Client: Which surface does this minibinder cover on its target, a bacterial low molecular weight protein arginine phosphatase?

Target: MELLRVLFVCTGNICRSPMAEGLARHHAVRRGIPLSCASAGVGARSDLPASENGVQALRAKGVDIAEHRSQRIDGAQIEWADLIVAMEEEHRLAVREIPESTGKSVVLLSEWAGERPLGPGITDPIGGSPAEYARTADEIEGYIKRALARL

Starting binder: SIFEEFFDEIRRTMRSAEDYYRAFLRAFREIARTSRSDEEYLRDYRELRRVLRKNARYYLKLAA

Here is the predicted structure of the unmutated complex.
Amino acid sequence: MELLRVLFVCTGNICRSPMAEGLARHHAVRRGIPLSCASAGVGARSDLPASENGVQALRAKGVDIAEHRSQRIDGAQIEWADLIVAMEEEHRLAVREIPESTGKSVVLLSEWAGERPLGPGITDPIGGSPAEYARTADEIEGYIKRALARL
Amino acid sequence: SIFEEFFDEIRRTMRSAEDYYRAFLRAFREIARTSRSDEEYLRDYRELRRVLRKNARYYLKLAA
Repeated sequence: MELLRVLFVCTGNICRSPMAEGLARHHAVRRGIPLSCASAGVGARSDLPASENGVQALRAKGVDIAEHRSQRIDGAQIEWADLIVAMEEEHRLAVREIPESTGKSVVLLSEWAGERPLGPGITDPIGGSPAEYARTADEIEGYIKRALARL
Repeated sequence: SIFEEFFDEIRRTMRSAEDYYRAFLRAFREIARTSRSDEEYLRDYRELRRVLRKNARYYLKLAA
């Protein structure tokens, strides 16, 4: 399998997509899958750390995202990606308005896992408890594992 | 809040799910652009997300 470049996209790039990036990188290494991961936000402010509850949720899984810094999605990242994985339908819509996305594969995380979406996607845990972030991390990890198993 | 008032007005003029998403996306982009500090951005982000959740019934049905 050749290197696959995956861009995870949410709104702020401080909660969901940094967790997805970290979990995908971690599990790809463990499975011997050549995966290069990045993440960005469609309404992000640059250079913010990941939310502390998200950092802690991934630390509990042995995954370190403490060095993450948020970035706003741009055409160069889209051109770099082989696959764009959106956390919610709103992120897919936003990506499709960027000209460089024409012809690119843009899927929900659940679709990449081979499942039918049951709603708009992965709920933003911002402002929530550590338990809410942990549940979000578990949901993302489940999809990541299933998606990687399909490669 | 000012976000609630804005989206009450927008709700009266929306024609499709895509219009609703674009209105919220514009709002997220605006606070990212205009906030004077990271702290102000995060505060406004949380409030905007709260407003979205308050309207989630309408929003989620359109996204499904």

Consultant: The binder's second helix lies across target V42 and a helical stretch bearing E90, L93 and E97. Its third helix reaches target loops containing T11 and G12, R45 and L48, and D124 and I126. All structures and binding outcomes here come from computation, not measurement.

Client: What does the binder swap D38->L do?

Consultant: Predicted binding is much weaker, and the starting design stays. In the third helix, D38 forms a salt bridge with target R45 and rests against L48. Leucine cannot pair with that charge, which may be why the variant finds no reliable placement.

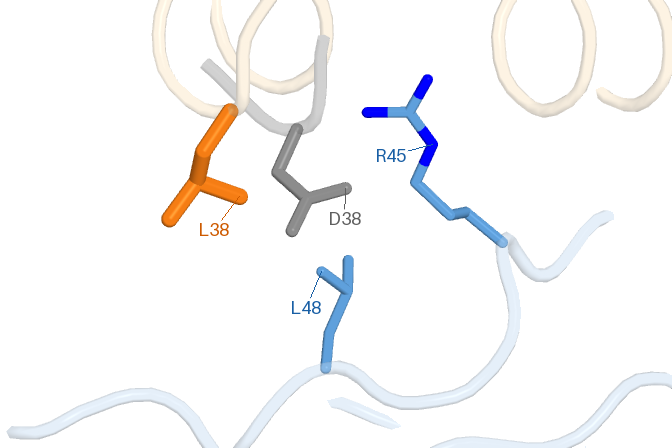
D38->L beside target R45 and L48, with the old side chain gray, the new one orange and target residues blue. Each close-up shows one of several predicted models, with close polar atoms joined by dashes; the text follows the consensus of the predictions, so the two can differ.

Client: And L52->K, farther along that helix?

Consultant: The modelled interface improves, making this the current lead. Leucine has no consistent partner, whereas lysine forms a salt bridge with target E90. Other contacts shift too, but a positive charge beside this acidic patch is the likely benefit.

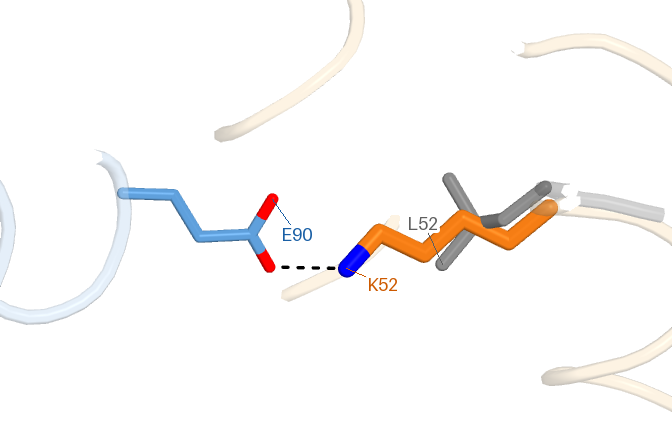
L52->K with target E90.

Client: How about L60->E?

Consultant: The prediction is essentially unchanged, so the swap is dropped. In this lead, neither side chain keeps steady contact with the target from its place near the third helix's end.

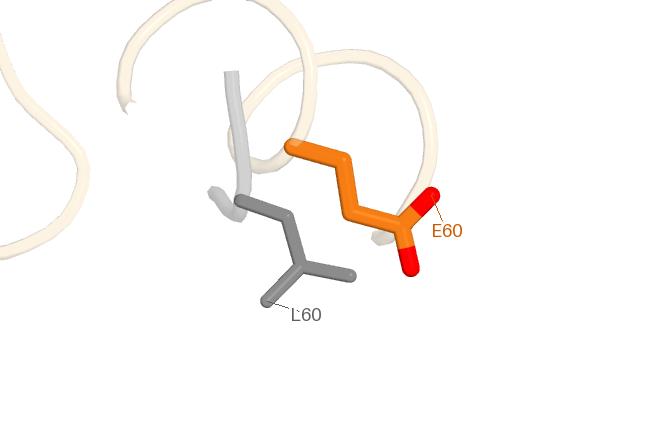
L60->E, with no target residue near enough to draw.

Client: What happens with K52->R?

Consultant: It comes out far behind in the prediction, and lysine stays. Arginine keeps the bridge to target E90 and adds one to E88. However, binder R49 loses its hydrogen bond to the target D124 backbone and sits near target R16, a like charge, while also pairing with E90. The bulkier group may crowd the site, though the contacts do not fully explain so large a loss.

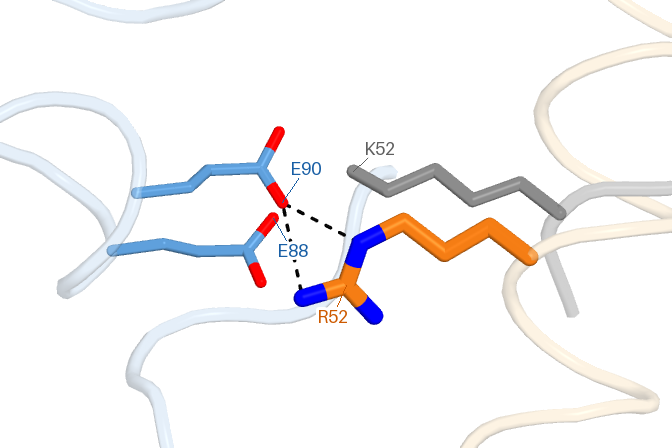
K52->R with target E88 and E90.

Client: In the second helix, what about R29->L?

Consultant: The modelled interface deteriorates. R29 hydrogen-bonds to the target V42 backbone, despite lying against positively charged R72. Leucine touches only R72, and binder A32 loses its hold on target R45. A long polar side chain seems to suit this spot even with that repulsion, so R29 remains.

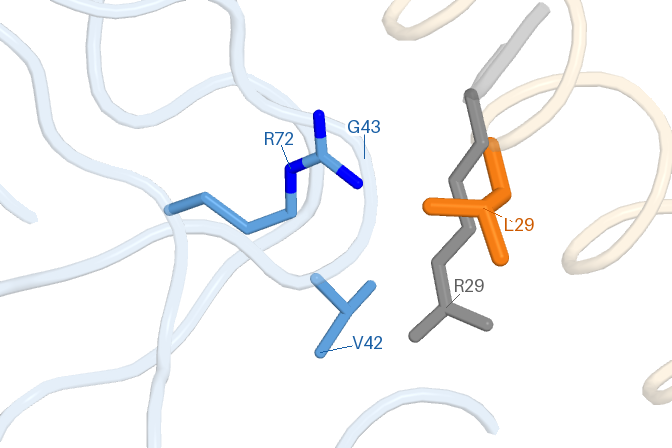
R29->L with target V42, G43 and R72.

Client: Suppose the variant is R29->E + R46->L + R49->H?

Consultant: Predicted binding is weaker, and none is kept. E29 bridges to target R72 but gives up the V42 bond, and binder A32 again loses target R45. In the third helix, L46 still touches target I126, while H49 stays against D124 and I126 without the backbone bond to D124. No single swap can be blamed.

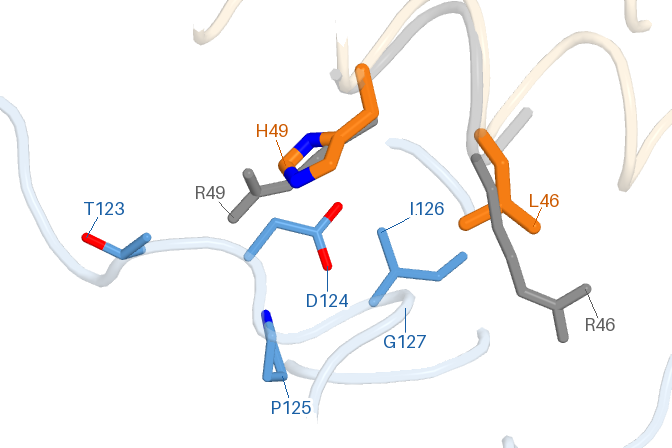
R49->H + R46->L beside the target loop from T123 to G127.

Client: How does F28->L fare?

Consultant: It falls behind the current lead in the prediction. From the second helix, phenylalanine rests on target T11. Leucine reaches T11 and G43, but binder Y45 loses its hydrogen bond to the target G12 backbone. The broad ring may support that arrangement better, and it stays.

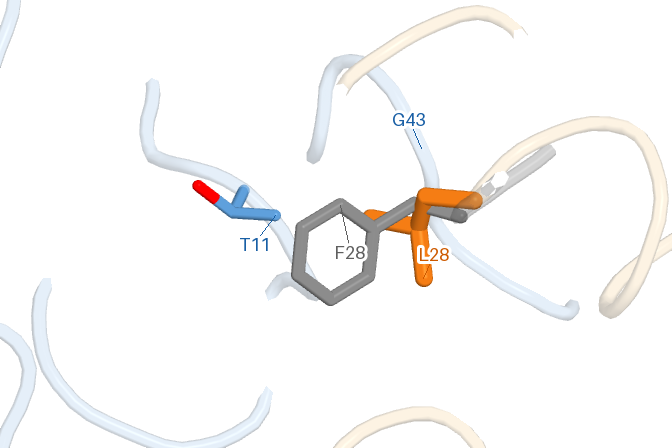
F28->L with target T11 and G43.

Client: What about R49->N?

Consultant: Predicted binding is stronger, and this becomes the current lead. Both side chains lie against target D124 and I126, but arginine hydrogen-bonds to the D124 backbone, while asparagine bonds to the backbones of both. A compact amide plausibly fits this loop better, and it removes a positive charge from the neighbourhood of target R16.

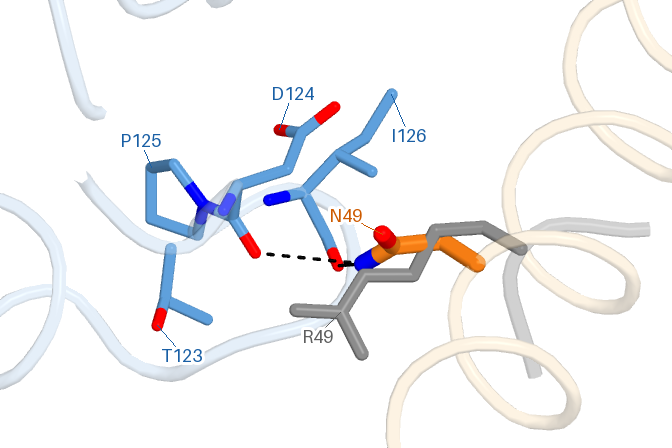
R49->N beside target T123, D124, P125 and I126.

Client: And F24->L in the second helix?

Consultant: It comes out level in the prediction, so F24 remains. Phenylalanine has no regular target contact, while leucine touches target E90. A hydrocarbon against an acidic side chain apparently offers little.

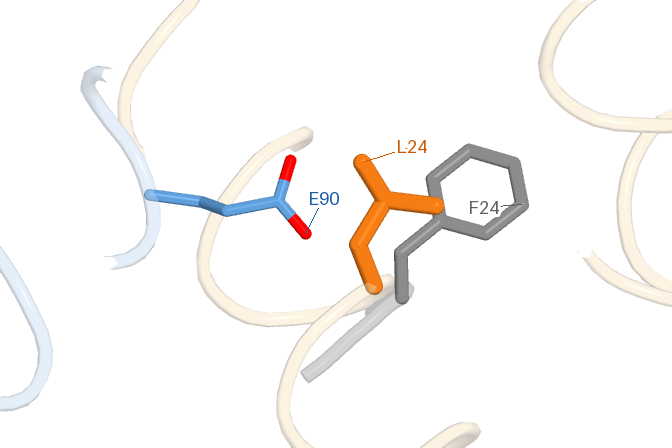
F24->L with target E90.

Client: Does A64->R matter?

Consultant: Predicted binding hardly moves, and alanine stays. At the binder's tail, neither residue has a lasting partner on the target.

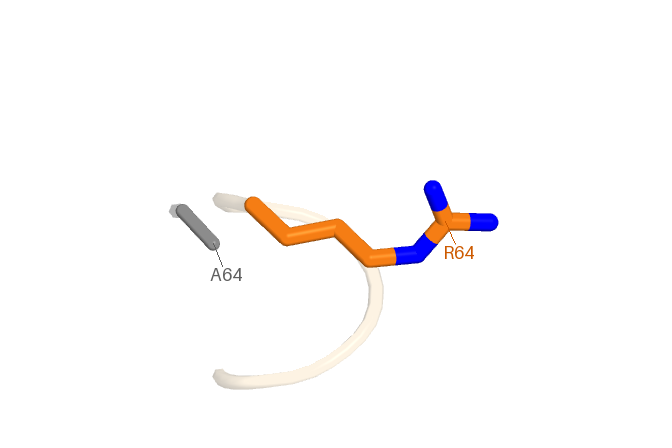
A64->R, with no target residue within drawing range.

Client: What comes of A32->W + D38->Y + Y45->L?

Consultant: The modelled interface deteriorates sharply, and all are discarded. In the second helix, W32 trades a backbone bond with target R45 for one with A44, also touching G43 and R72. Y38 keeps target L48 but loses the R45 salt bridge. Binder Y45, in the third helix, touches target T11, G12 and I126 and hydrogen-bonds to G12 and D124; leucine retains only I126. Several polar links vanish together, so their shares of the loss are unknown.

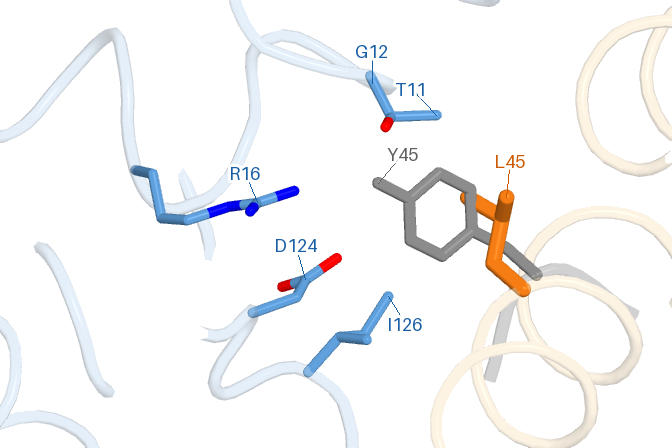
Y45->L among target T11, G12, R16, D124 and I126.

Client: And R22->N + S37->Q + N49->A?

Consultant: This variant comes out well behind in the prediction and is set aside. It has no dependable bound position, so only the old contacts can guide us. R22, in the second helix, bridges to target E97, and loop residue S37 grazes target R45. Alanine cannot supply the side-chain hydrogen bonding of N49, a plausible cause that this combination does not isolate.

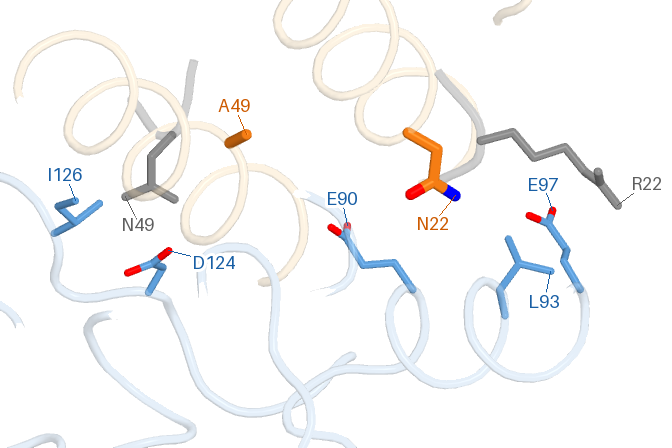
N49->A + R22->N laid onto the earlier design's pose, with target E90, L93, E97, D124 and I126.

Client: What does S35->A do?

Consultant: The modelled interface holds steady, and the lead is unchanged. This loop position bonds to target R45 through its own backbone, which alanine offers just as serine does.

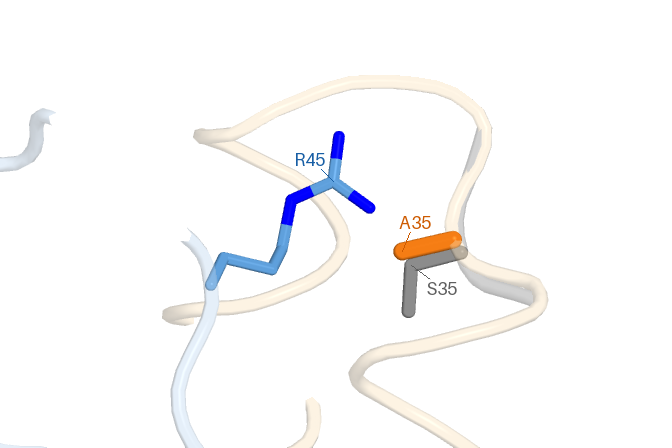
S35->A with target R45.

Client: How about R15->K + Y21->R + L25->A?

Consultant: The prediction is about even, so none carries forward. Loop position 15 has no steady target contact either way. In the second helix, R21 touches target E89, E90 and L93 as tyrosine does, while A25 exchanges V42 and A94 for E90. Binder R29 and N49 lose their bonds to target V42 and I126, but binder A32 and Y45 gain contact with G43 and I14. These shifts may cancel.

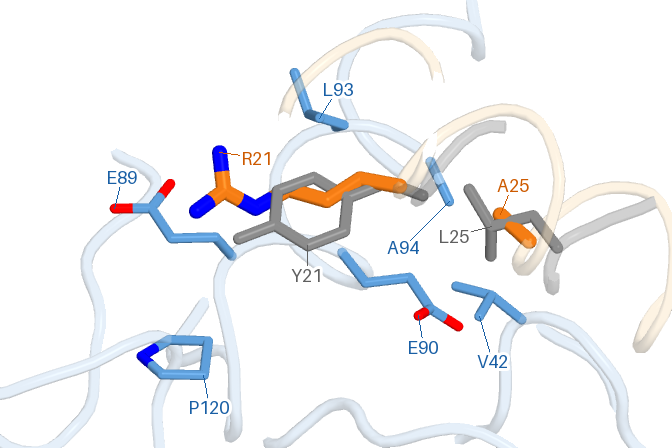
Y21->R + L25->A with target V42, E89, E90, L93, A94 and P120.

Client: And L60->M?

Consultant: Predicted binding is much the same, and leucine stays. In this lead it touches target P120, and methionine provides a similar nonpolar contact.

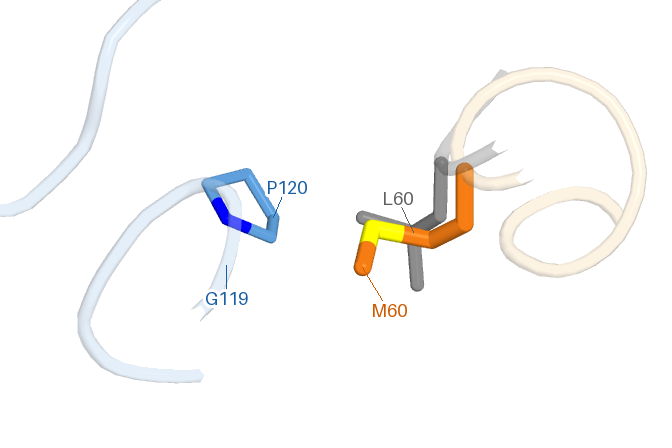
L60->M with target G119 and P120.

Client: What happens with R29->G + R53->Y + Y59->F?

Consultant: Predicted binding weakens, and the lead stands. R29, here linked to target V42 and E97, becomes a glycine that only brushes R72. In the third helix, Y53 keeps target T123 but replaces an E132 salt bridge with hydrogen bonds to E88 and the D124 backbone. F59 loses a faint touch on target P120. Binder N49 also loses both bonds to the target backbone. The lost polar links may outweigh the new ones, but the swaps cannot be separated.

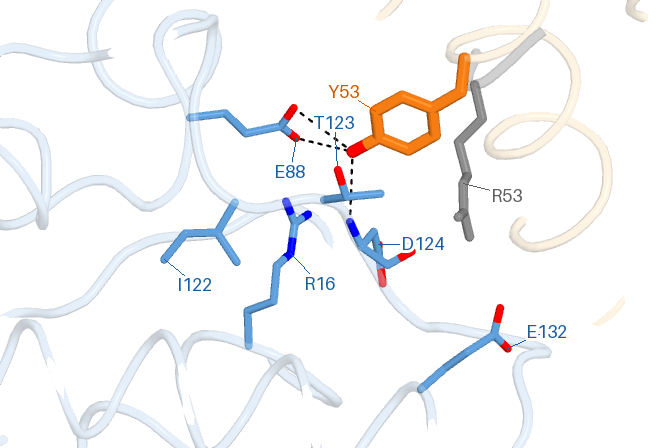
R53->Y with target R16, E88, I122, T123, D124 and E132.

Client: How does S37->T + D38->Y + L42->R compare?

Consultant: It comes out behind in the prediction and is not adopted. T37 and, in the third helix, R42 lose their predecessors' marginal target contacts. Y38 rests on target L48 and P49 without the R45 salt bridge, and binder Y41 loses its bond to target G43. The missing bridge is a reasonable suspect, given the other swaps at position 38.

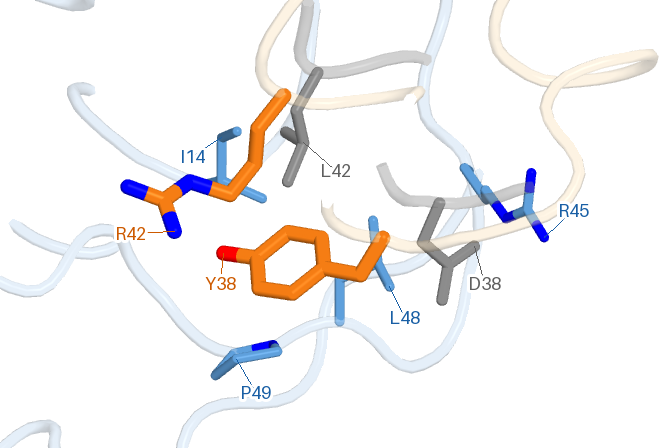
D38->Y + L42->R with target I14, R45, L48 and P49.

Client: And E18->R + L25->A + S35->A?

Consultant: The modelled interface improves, giving a new lead. R18, in the second helix, touches target L93 as glutamate does. A25 moves from target V42 and A94 to E90, and A35 keeps the backbone bond to R45. Binder Y21 gains target P120, F28 gains E90, and R26 bridges to E97 as R22 lets go. The R29 bond to target V42 and the N49 bond to I126 disappear. A smaller residue 25 and more positive charge may help the helix settle on this acidic surface. Still, L25->A also appears in a neutral variant and S35->A is neutral alone, so no single swap earns the credit.

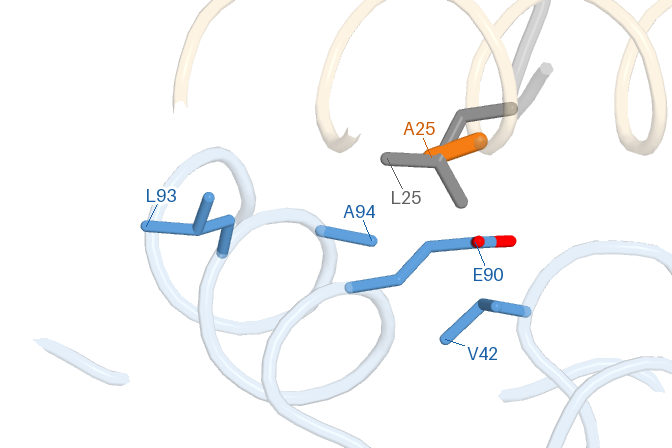
L25->A with target V42, E90, L93 and A94.

Client: Which design is best overall?

Consultant: That last variant, carrying E18->R + L25->A + S35->A + R49->N + L52->K. Its predicted binding is far stronger than the starting design's, and the interface is modelled with confidence.

Final binder: SIFEEFFDEIRRTMRSARDYYRAFARAFREIARTARSDEEYLRDYRELNRVKRKNARYYLKLAA

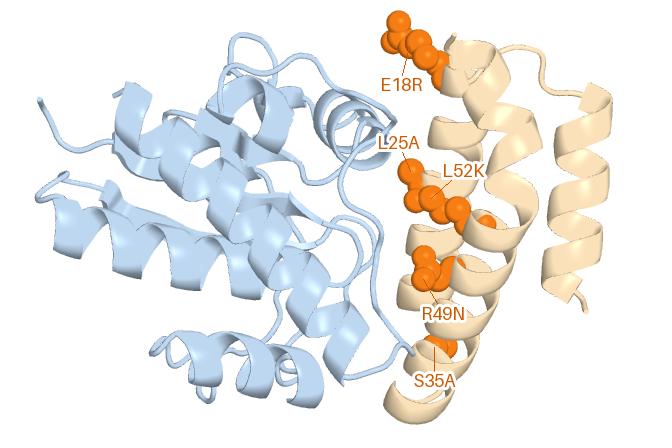
The final complex, with the target pale blue, the binder pale orange and side chains that differ from the start as orange spheres.

Client: So what does this target want from a binder?

Consultant: The predictions favor aspartate at binder position 38 facing target R45, lysine at 52 facing E88 and E90, and asparagine at 49 against the D124 backbone. They also favor phenylalanine at 28 over target T11 and arginine at 29, which ends up paired with E97. Single swaps support each choice.

With less direct evidence, the modelled interface rests on binder Y21 against target L93, Y41 along G43 to L48, and Y45 between G12 and D124, both of the latter combining ring contact with hydrogen bonding. Binder R26 and R53 pair with target E97 and E132, and alanines at 25 and 32 fit close to the surface. Positions 24, 35, 60 and 64 tolerate the single swaps tried.

The predictions argue against removing the negative charge at 38, putting leucine at 28 or 29, or treating arginine as interchangeable with lysine at 52, where an extra salt bridge comes with much weaker predicted binding.